The target was the phosphocarrier protein FPr from Planctomycetaceae, possibly a single domain of it.

Target sequence: MSPIAHMSGTALISRPVKLNLAQGLHIRACSRVVALVGGFDGQMRIRYGNRSADASSMFDLMQLAALPGADLVLEGQGDGAEAVLDALERFFSQTSESAE

Starting nanobody, numbered sequentially along the chain: DVQLVESGGGLVQPGGSLRLSCAASGRISDNTYMGWFRQAPGKEREFVVAINGGGRTYDAVSLEGRFTISRDNAKNTVYLQINSLRPEDTAVYYCASFVLRGGRYLNRPSSYDYWGQGTLVTVSS

No binder here was made or assayed; all structures and binding effects are predictions.

The first variant was L106Q+R108L, in CDR3. Leu106 made a backbone hydrogen bond with target Leu12 and lay against Leu12, Ile13 and Ser14, while Arg108 grazed target Met7. Predicted affinity class: severely compromised. No reliable complex emerged. Putting a polar amide where leucine had covered a largely nonpolar patch was the likelier cause, though neither mutation was tried alone.

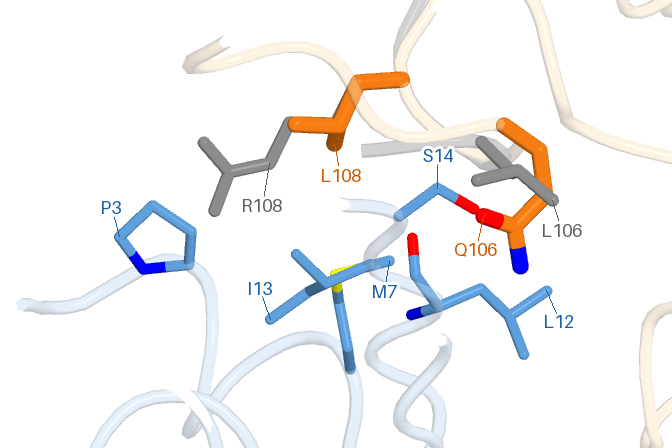
L106Q+R108L overlaid on the earlier pose near target Met7, Leu12, Ile13 and Ser14, with old side chains gray, new ones orange and target residues blue. Here and below, any dashes link polar atoms that lie close in one sampled model; the text counts only contacts that most of the models share.

R101S shortened a CDR3 residue that only brushed target Pro16. The computed verdict was beneficial, and this became the working design. Serine kept the same faint contact, so the interface offered no explanation.

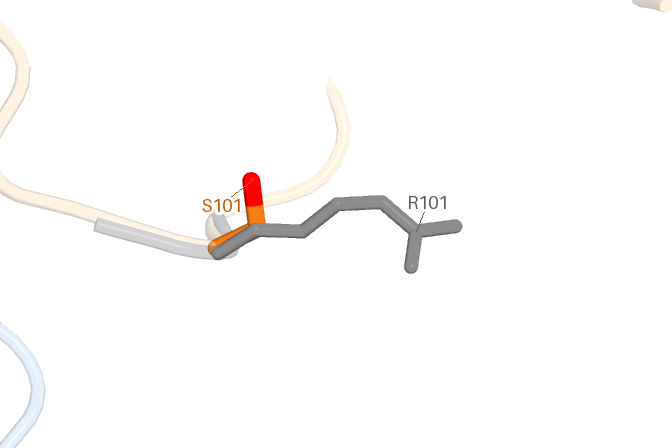
R101S, with no target residue near enough to draw.

Next came N52G+S101H+R104W+L106Y. Asn52 in CDR2 hydrogen-bonded to target Glu75, Ser101 skirted Pro16, and Arg104 and Leu106 paired backbones with target Ser14 and Leu12. These mutations appeared to leave predicted affinity far lower. The model found no convincing pose, perhaps because two bulky rings crowded the paired backbones or because the bond to Glu75 was gone.

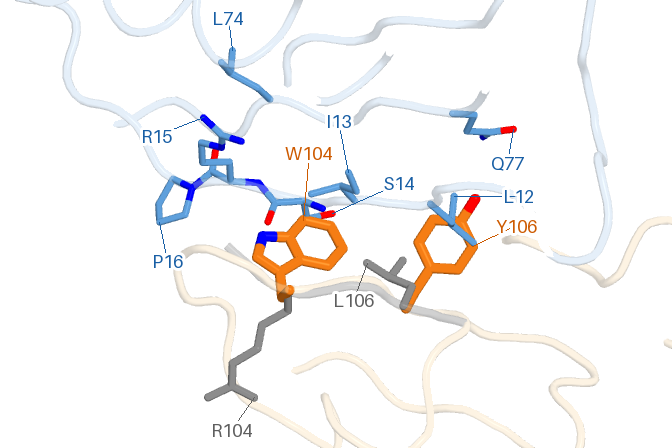
L106Y and R104W overlaid on the earlier pose beside target Leu12 to Pro16.

In R56H+Y105F, CDR2's Arg56 had rested against the like-charged target Arg45, and CDR3's Tyr105 had touched target Ala11, Ile13 and Glu82, hydrogen-bonding to the last. Modelled affinity was compromised. His56 still met Arg45 and binder Tyr58 gained packing on target Glu75, but Phe105 retained only Ile13. Losing the hydroxyl's bond may have outweighed any relief from repulsion.

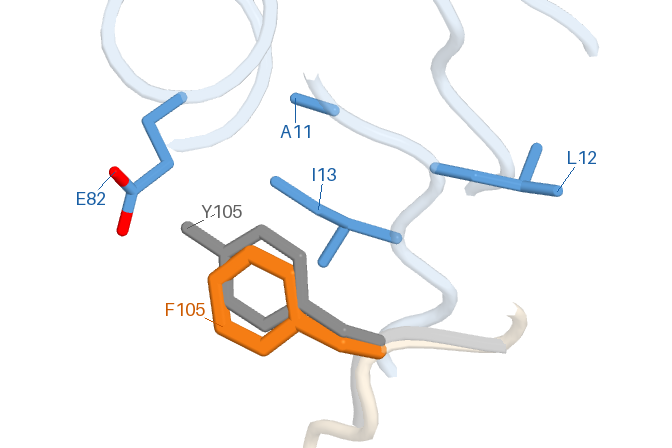
Y105F beside target Ala11, Ile13 and Glu82.

R56S+G102S+G103R+R108Y replaced the arginine facing target Arg45, two CDR3 glycines at the fringe of target Ser14 to Pro16, and Arg108, which now had no steady partner. The predicted verdict was strongly detrimental. Without a dependable pose, the loss could not be traced to any one mutation.

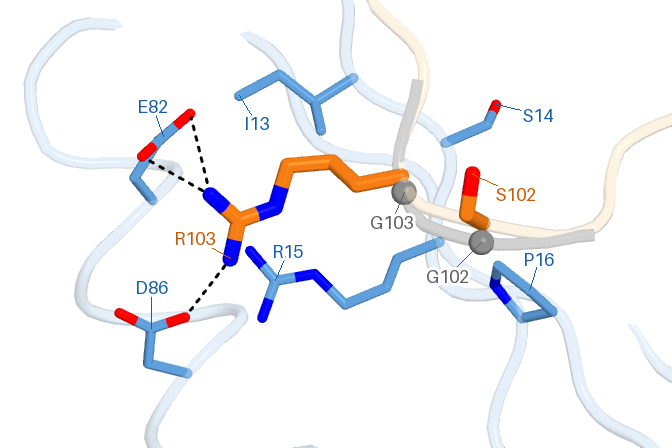
G103R and G102S near target Ile13 to Pro16, Glu82 and Asp86.

G54D+Y58R altered CDR2, where Gly54 just reached target Arg47, and Tyr58 packed against target Leu12 and hydrogen-bonded to Glu75. The pair seemed to leave computed affinity much lower. No credible complex formed. Arginine plausibly covered Leu12 less well than a ring and brought positive charge close to target Arg45.

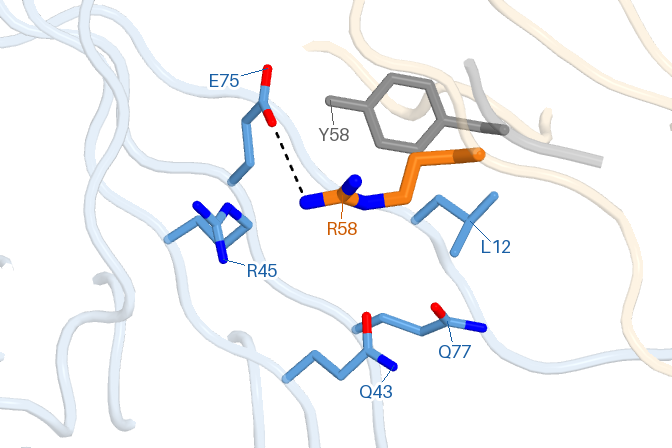
Y58R among target Leu12, Arg45, Glu75 and Gln77.

G54D+R56G+Y58F+Y105E revisited Gly54 near target Arg47, Arg56 against Arg45, Tyr58 on Leu12 and Glu75, and Tyr105 on Ala11, Ile13 and Glu82. Predicted affinity class: improved, giving a new working design. Asp54 formed a salt bridge with Arg47, Gly56 removed the repulsion with Arg45, and Phe58 spread over Leu12, Glu75 and Gln77. Binder Tyr33 and Asn52 also gained contacts with Arg47, and Tyr33 with Glu75. Glu105 hardly touched the target, so the bond from Tyr105 was evidently expendable here. Better charge matching probably helped, although no mutation could be credited individually.

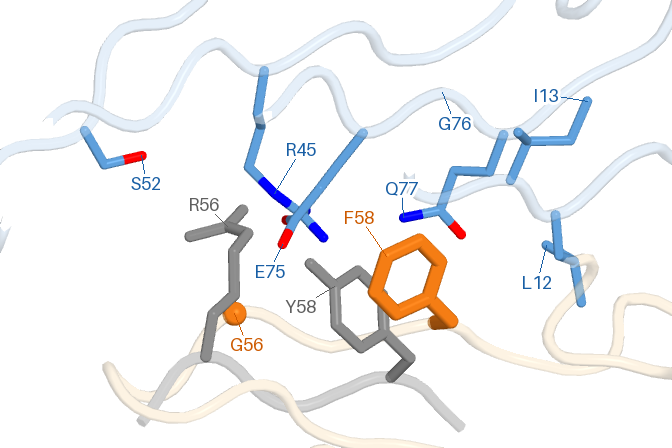
Y58F and R56G beside target Leu12, Arg45, Glu75 and Gln77.

G102S was then tried alone, at the glycine skimming target Ser14 and Pro16. The model judged it detrimental. Serine's own contacts were equally faint, but binder Thr57 lost its backbone hydrogen bonds to target Arg45 and Gln77, and Phe58 lost Gln77. A small shift of the whole binder may have been responsible.

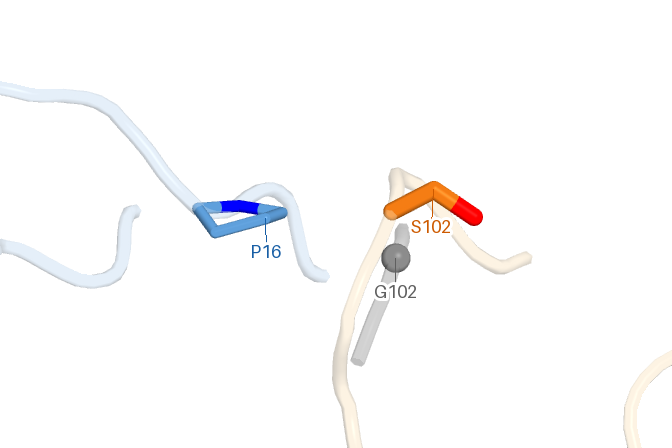
G102S near target Pro16.

Y33L+R104I changed CDR1's Tyr33, which hydrogen-bonded to target Ser14, Arg47 and Glu75, and Arg104, whose backbone paired with Ser14. Expected affinity came out far lower. The binder had no well-defined pose. Leucine could supply none of tyrosine's side-chain hydrogen bonds, making it the stronger suspect.

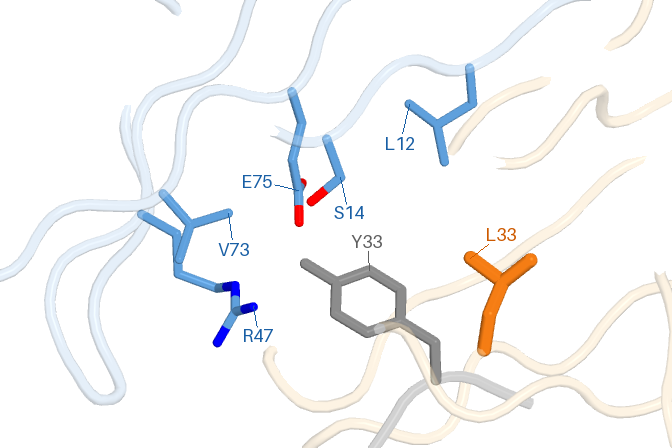
Y33L facing target Ser14, Arg47 and Glu75.

In N31M+T57S+F58H+G102Y, Asn31 had lightly touched target Arg47 and Val73, Thr57 had bonded to Arg45 and Gln77, Phe58 had covered Leu12, Glu75 and Gln77, and Gly102 had bordered Ser14 and Pro16. Predicted affinity was heavily compromised. No pose was trustworthy, and a more polar ring at 58 was only one possible cause.

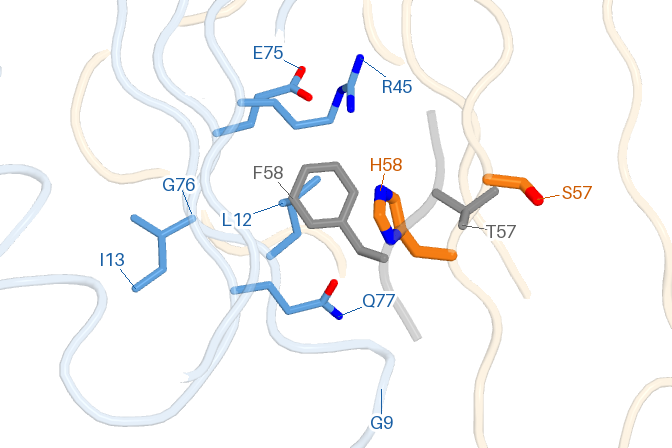
F58H and T57S near target Leu12, Arg45, Glu75 and Gln77.

L106I moved the branch point of the side chain lying on target Leu12, Ile13 and Ser14. The computed verdict was detrimental. Isoleucine kept the backbone bond but lost Ile13, while CDR2 gave up its contacts with target Gln77 and the packing of Asn52 on Glu75. The site apparently read leucine's shape as well as its hydrophobicity.

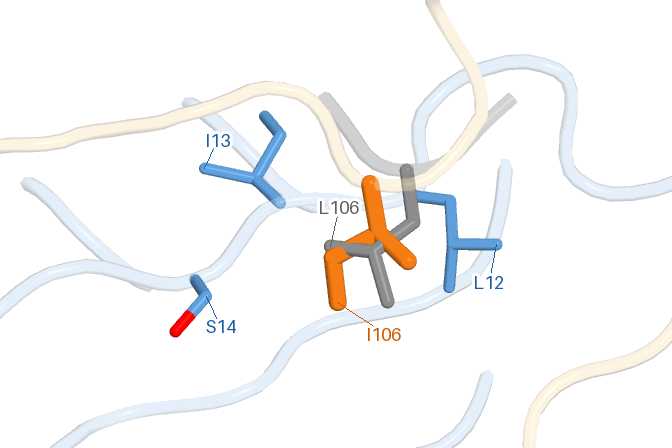
L106I against target Leu12, Ile13 and Ser14.

N52D+L100V replaced the amide that touched target Arg47 and bonded to Glu75, and the CDR3 leucine resting on target Ser14, Pro16 and Val73. It seemed to leave predicted affinity lower. Asp52 gained salt bridges to target Arg45 and Arg47 but sat beside the like-charged Glu75, and Val100 reached only Pro16. Binder Thr57 traded Arg45 and Gln77 for target Ala5 to Met7, and Phe58 lost Gln77. The new ion pairs presumably could not offset the repulsion and lost packing.

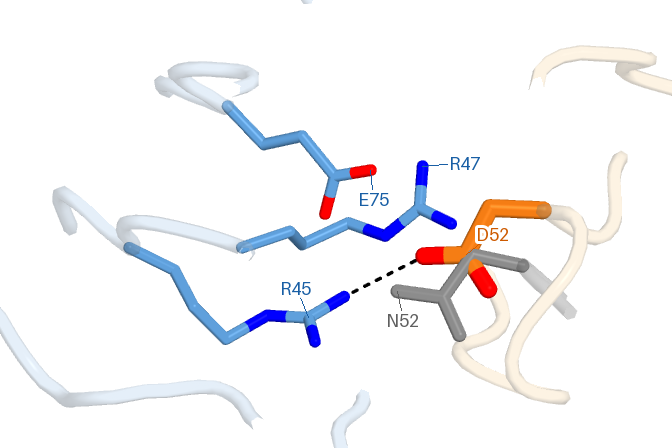
N52D among target Arg45, Arg47 and Glu75.

L100F enlarged that same leucine on target Ser14, Pro16 and Val73. Modelled affinity class: severely compromised. No reliable complex remained, suggesting that the ring was too large for the site.

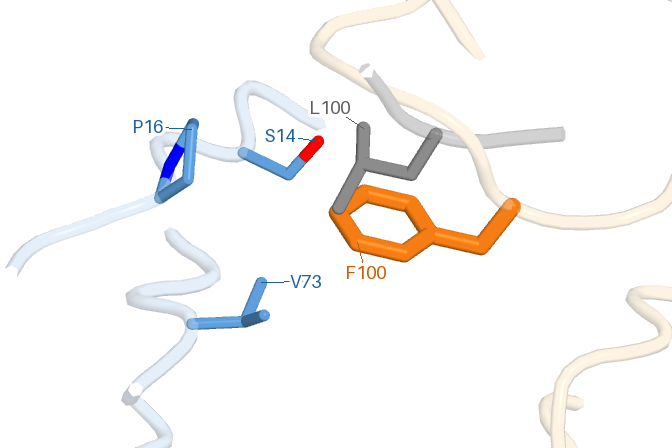
L100F beside target Ser14, Pro16 and Val73.

N52D+G103R+R104Q+E105Y changed Asn52 on target Arg47 and Glu75, Gly103 at the edge of Ser14 to Pro16, Arg104 paired with Ser14, and Glu105 grazing Leu12 and Ile13. The predicted verdict was strongly detrimental. Gln104 kept the backbone bond, Tyr105 regained target Ile13 and Glu82, and Arg103 bridged to target Asp86 near the like-charged Arg15. Asp52 paired with Arg47 but again faced Glu75, and binder Thr57 lost both backbone bonds. That recurring pattern cast suspicion on Asp52, without explaining the size of the drop.

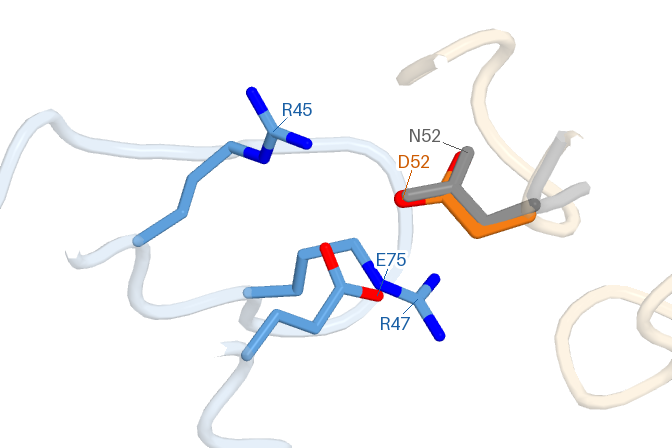
N52D beside target Arg45, Arg47 and Glu75.

Y33I exchanged only the tyrosine bonded to target Ser14, Arg47 and Glu75. It appeared to leave computed affinity far lower. No convincing pose survived, which supported the inference that a short aliphatic side chain could replace neither the ring nor its hydroxyl.

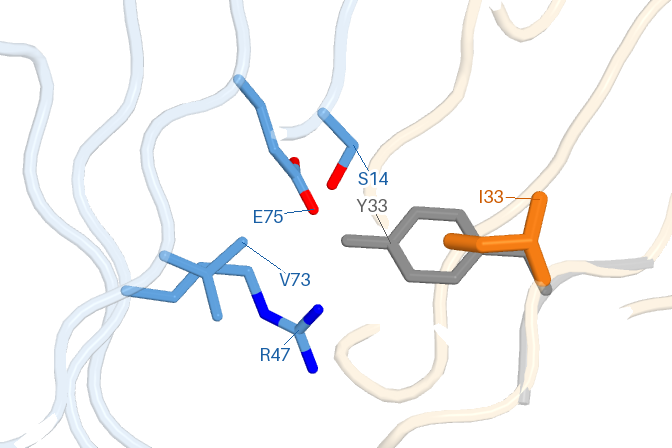
Y33I overlaid on the earlier pose near target Ser14, Arg47 and Glu75.

G102S+G103R returned to the two glycines bordering target Ser14 to Pro16. Predicted affinity was improved, and this became the working design. Ser102 stayed peripheral, while Arg103 lay against target Ile13 and formed a salt bridge with Glu82, despite nearby Arg15. Since G102S alone had been unfavorable, arginine probably supplied the gain. Context mattered, however: both earlier variants with Arg103 had fared poorly, each with other mutations and without Glu105.

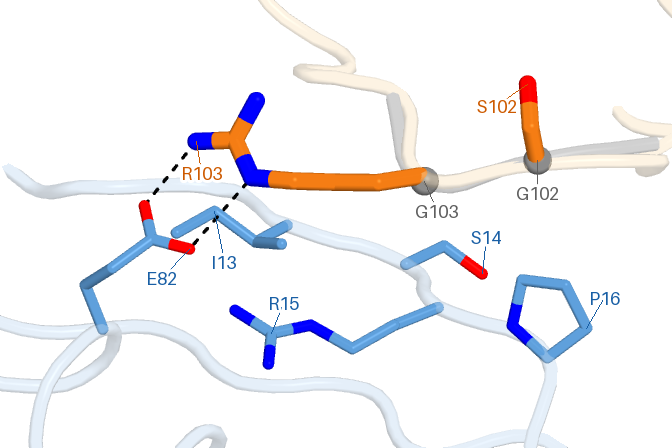
G103R and G102S beside target Ile13, Arg15, Pro16 and Glu82.

N31S+Y33A+G56A+N107R altered Asn31 near target Val73, Tyr33 with its bonds to Ser14, Arg47 and Glu75, Gly56 near Arg45, and Asn107 on Leu12. The modelled verdict was strongly detrimental. No dependable complex emerged; judging by Y33I, removing the tyrosine may have been enough.

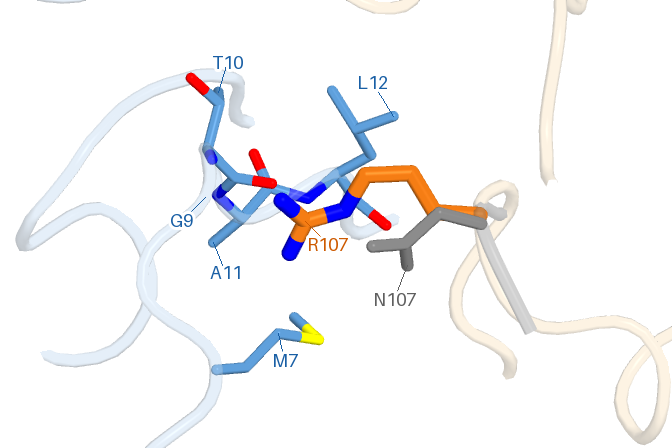
N107R overlaid on the earlier pose near target Met7, Thr10 and Leu12.

The best design overall carried G54D+R56G+Y58F+R101S+G102S+G103R+Y105E. It was predicted to bind far better than the starting nanobody, with a confidently modelled interface.

Final sequence: DVQLVESGGGLVQPGGSLRLSCAASGRISDNTYMGWFRQAPGKEREFVVAINGDGGTFDAVSLEGRFTISRDNAKNTVYLQINSLRPEDTAVYYCASFVLSSRRELNRPSSYDYWGQGTLVTVSS

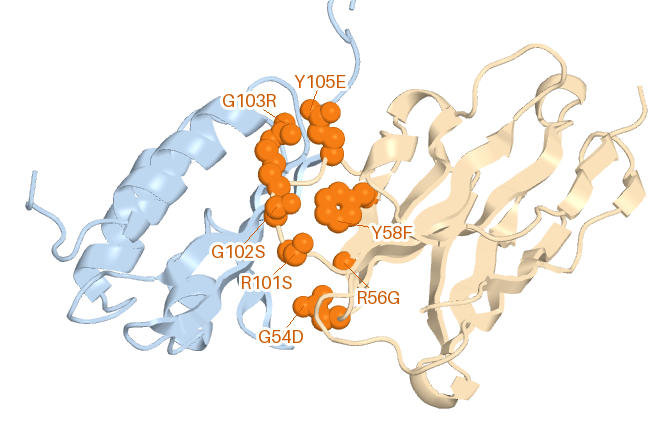
The final complex, with the target pale blue, the binder pale orange and mutated side chains as orange spheres.

The predictions favored a binder that paired the backbone of residues 104 and 106 with target Ser14 and Leu12, and that of Thr57 with target Arg45 and Gln77. Leucine suited both 100 and 106, an aromatic ring at 58 covered target Leu12 along with framework Phe47, and Tyr33 linked target Ser14, Arg47 and Glu75. Around this core, the preferred combination was neutral Asn52 beside target Glu75, Asp54 facing target Arg47, glycine in place of arginine at 56, and Arg103 reaching target Glu82. The modelled results argued against aliphatic replacements for Tyr33, reshaping either leucine, an acid at 52 or arginine at 58, though the last two were seen only alongside other mutations.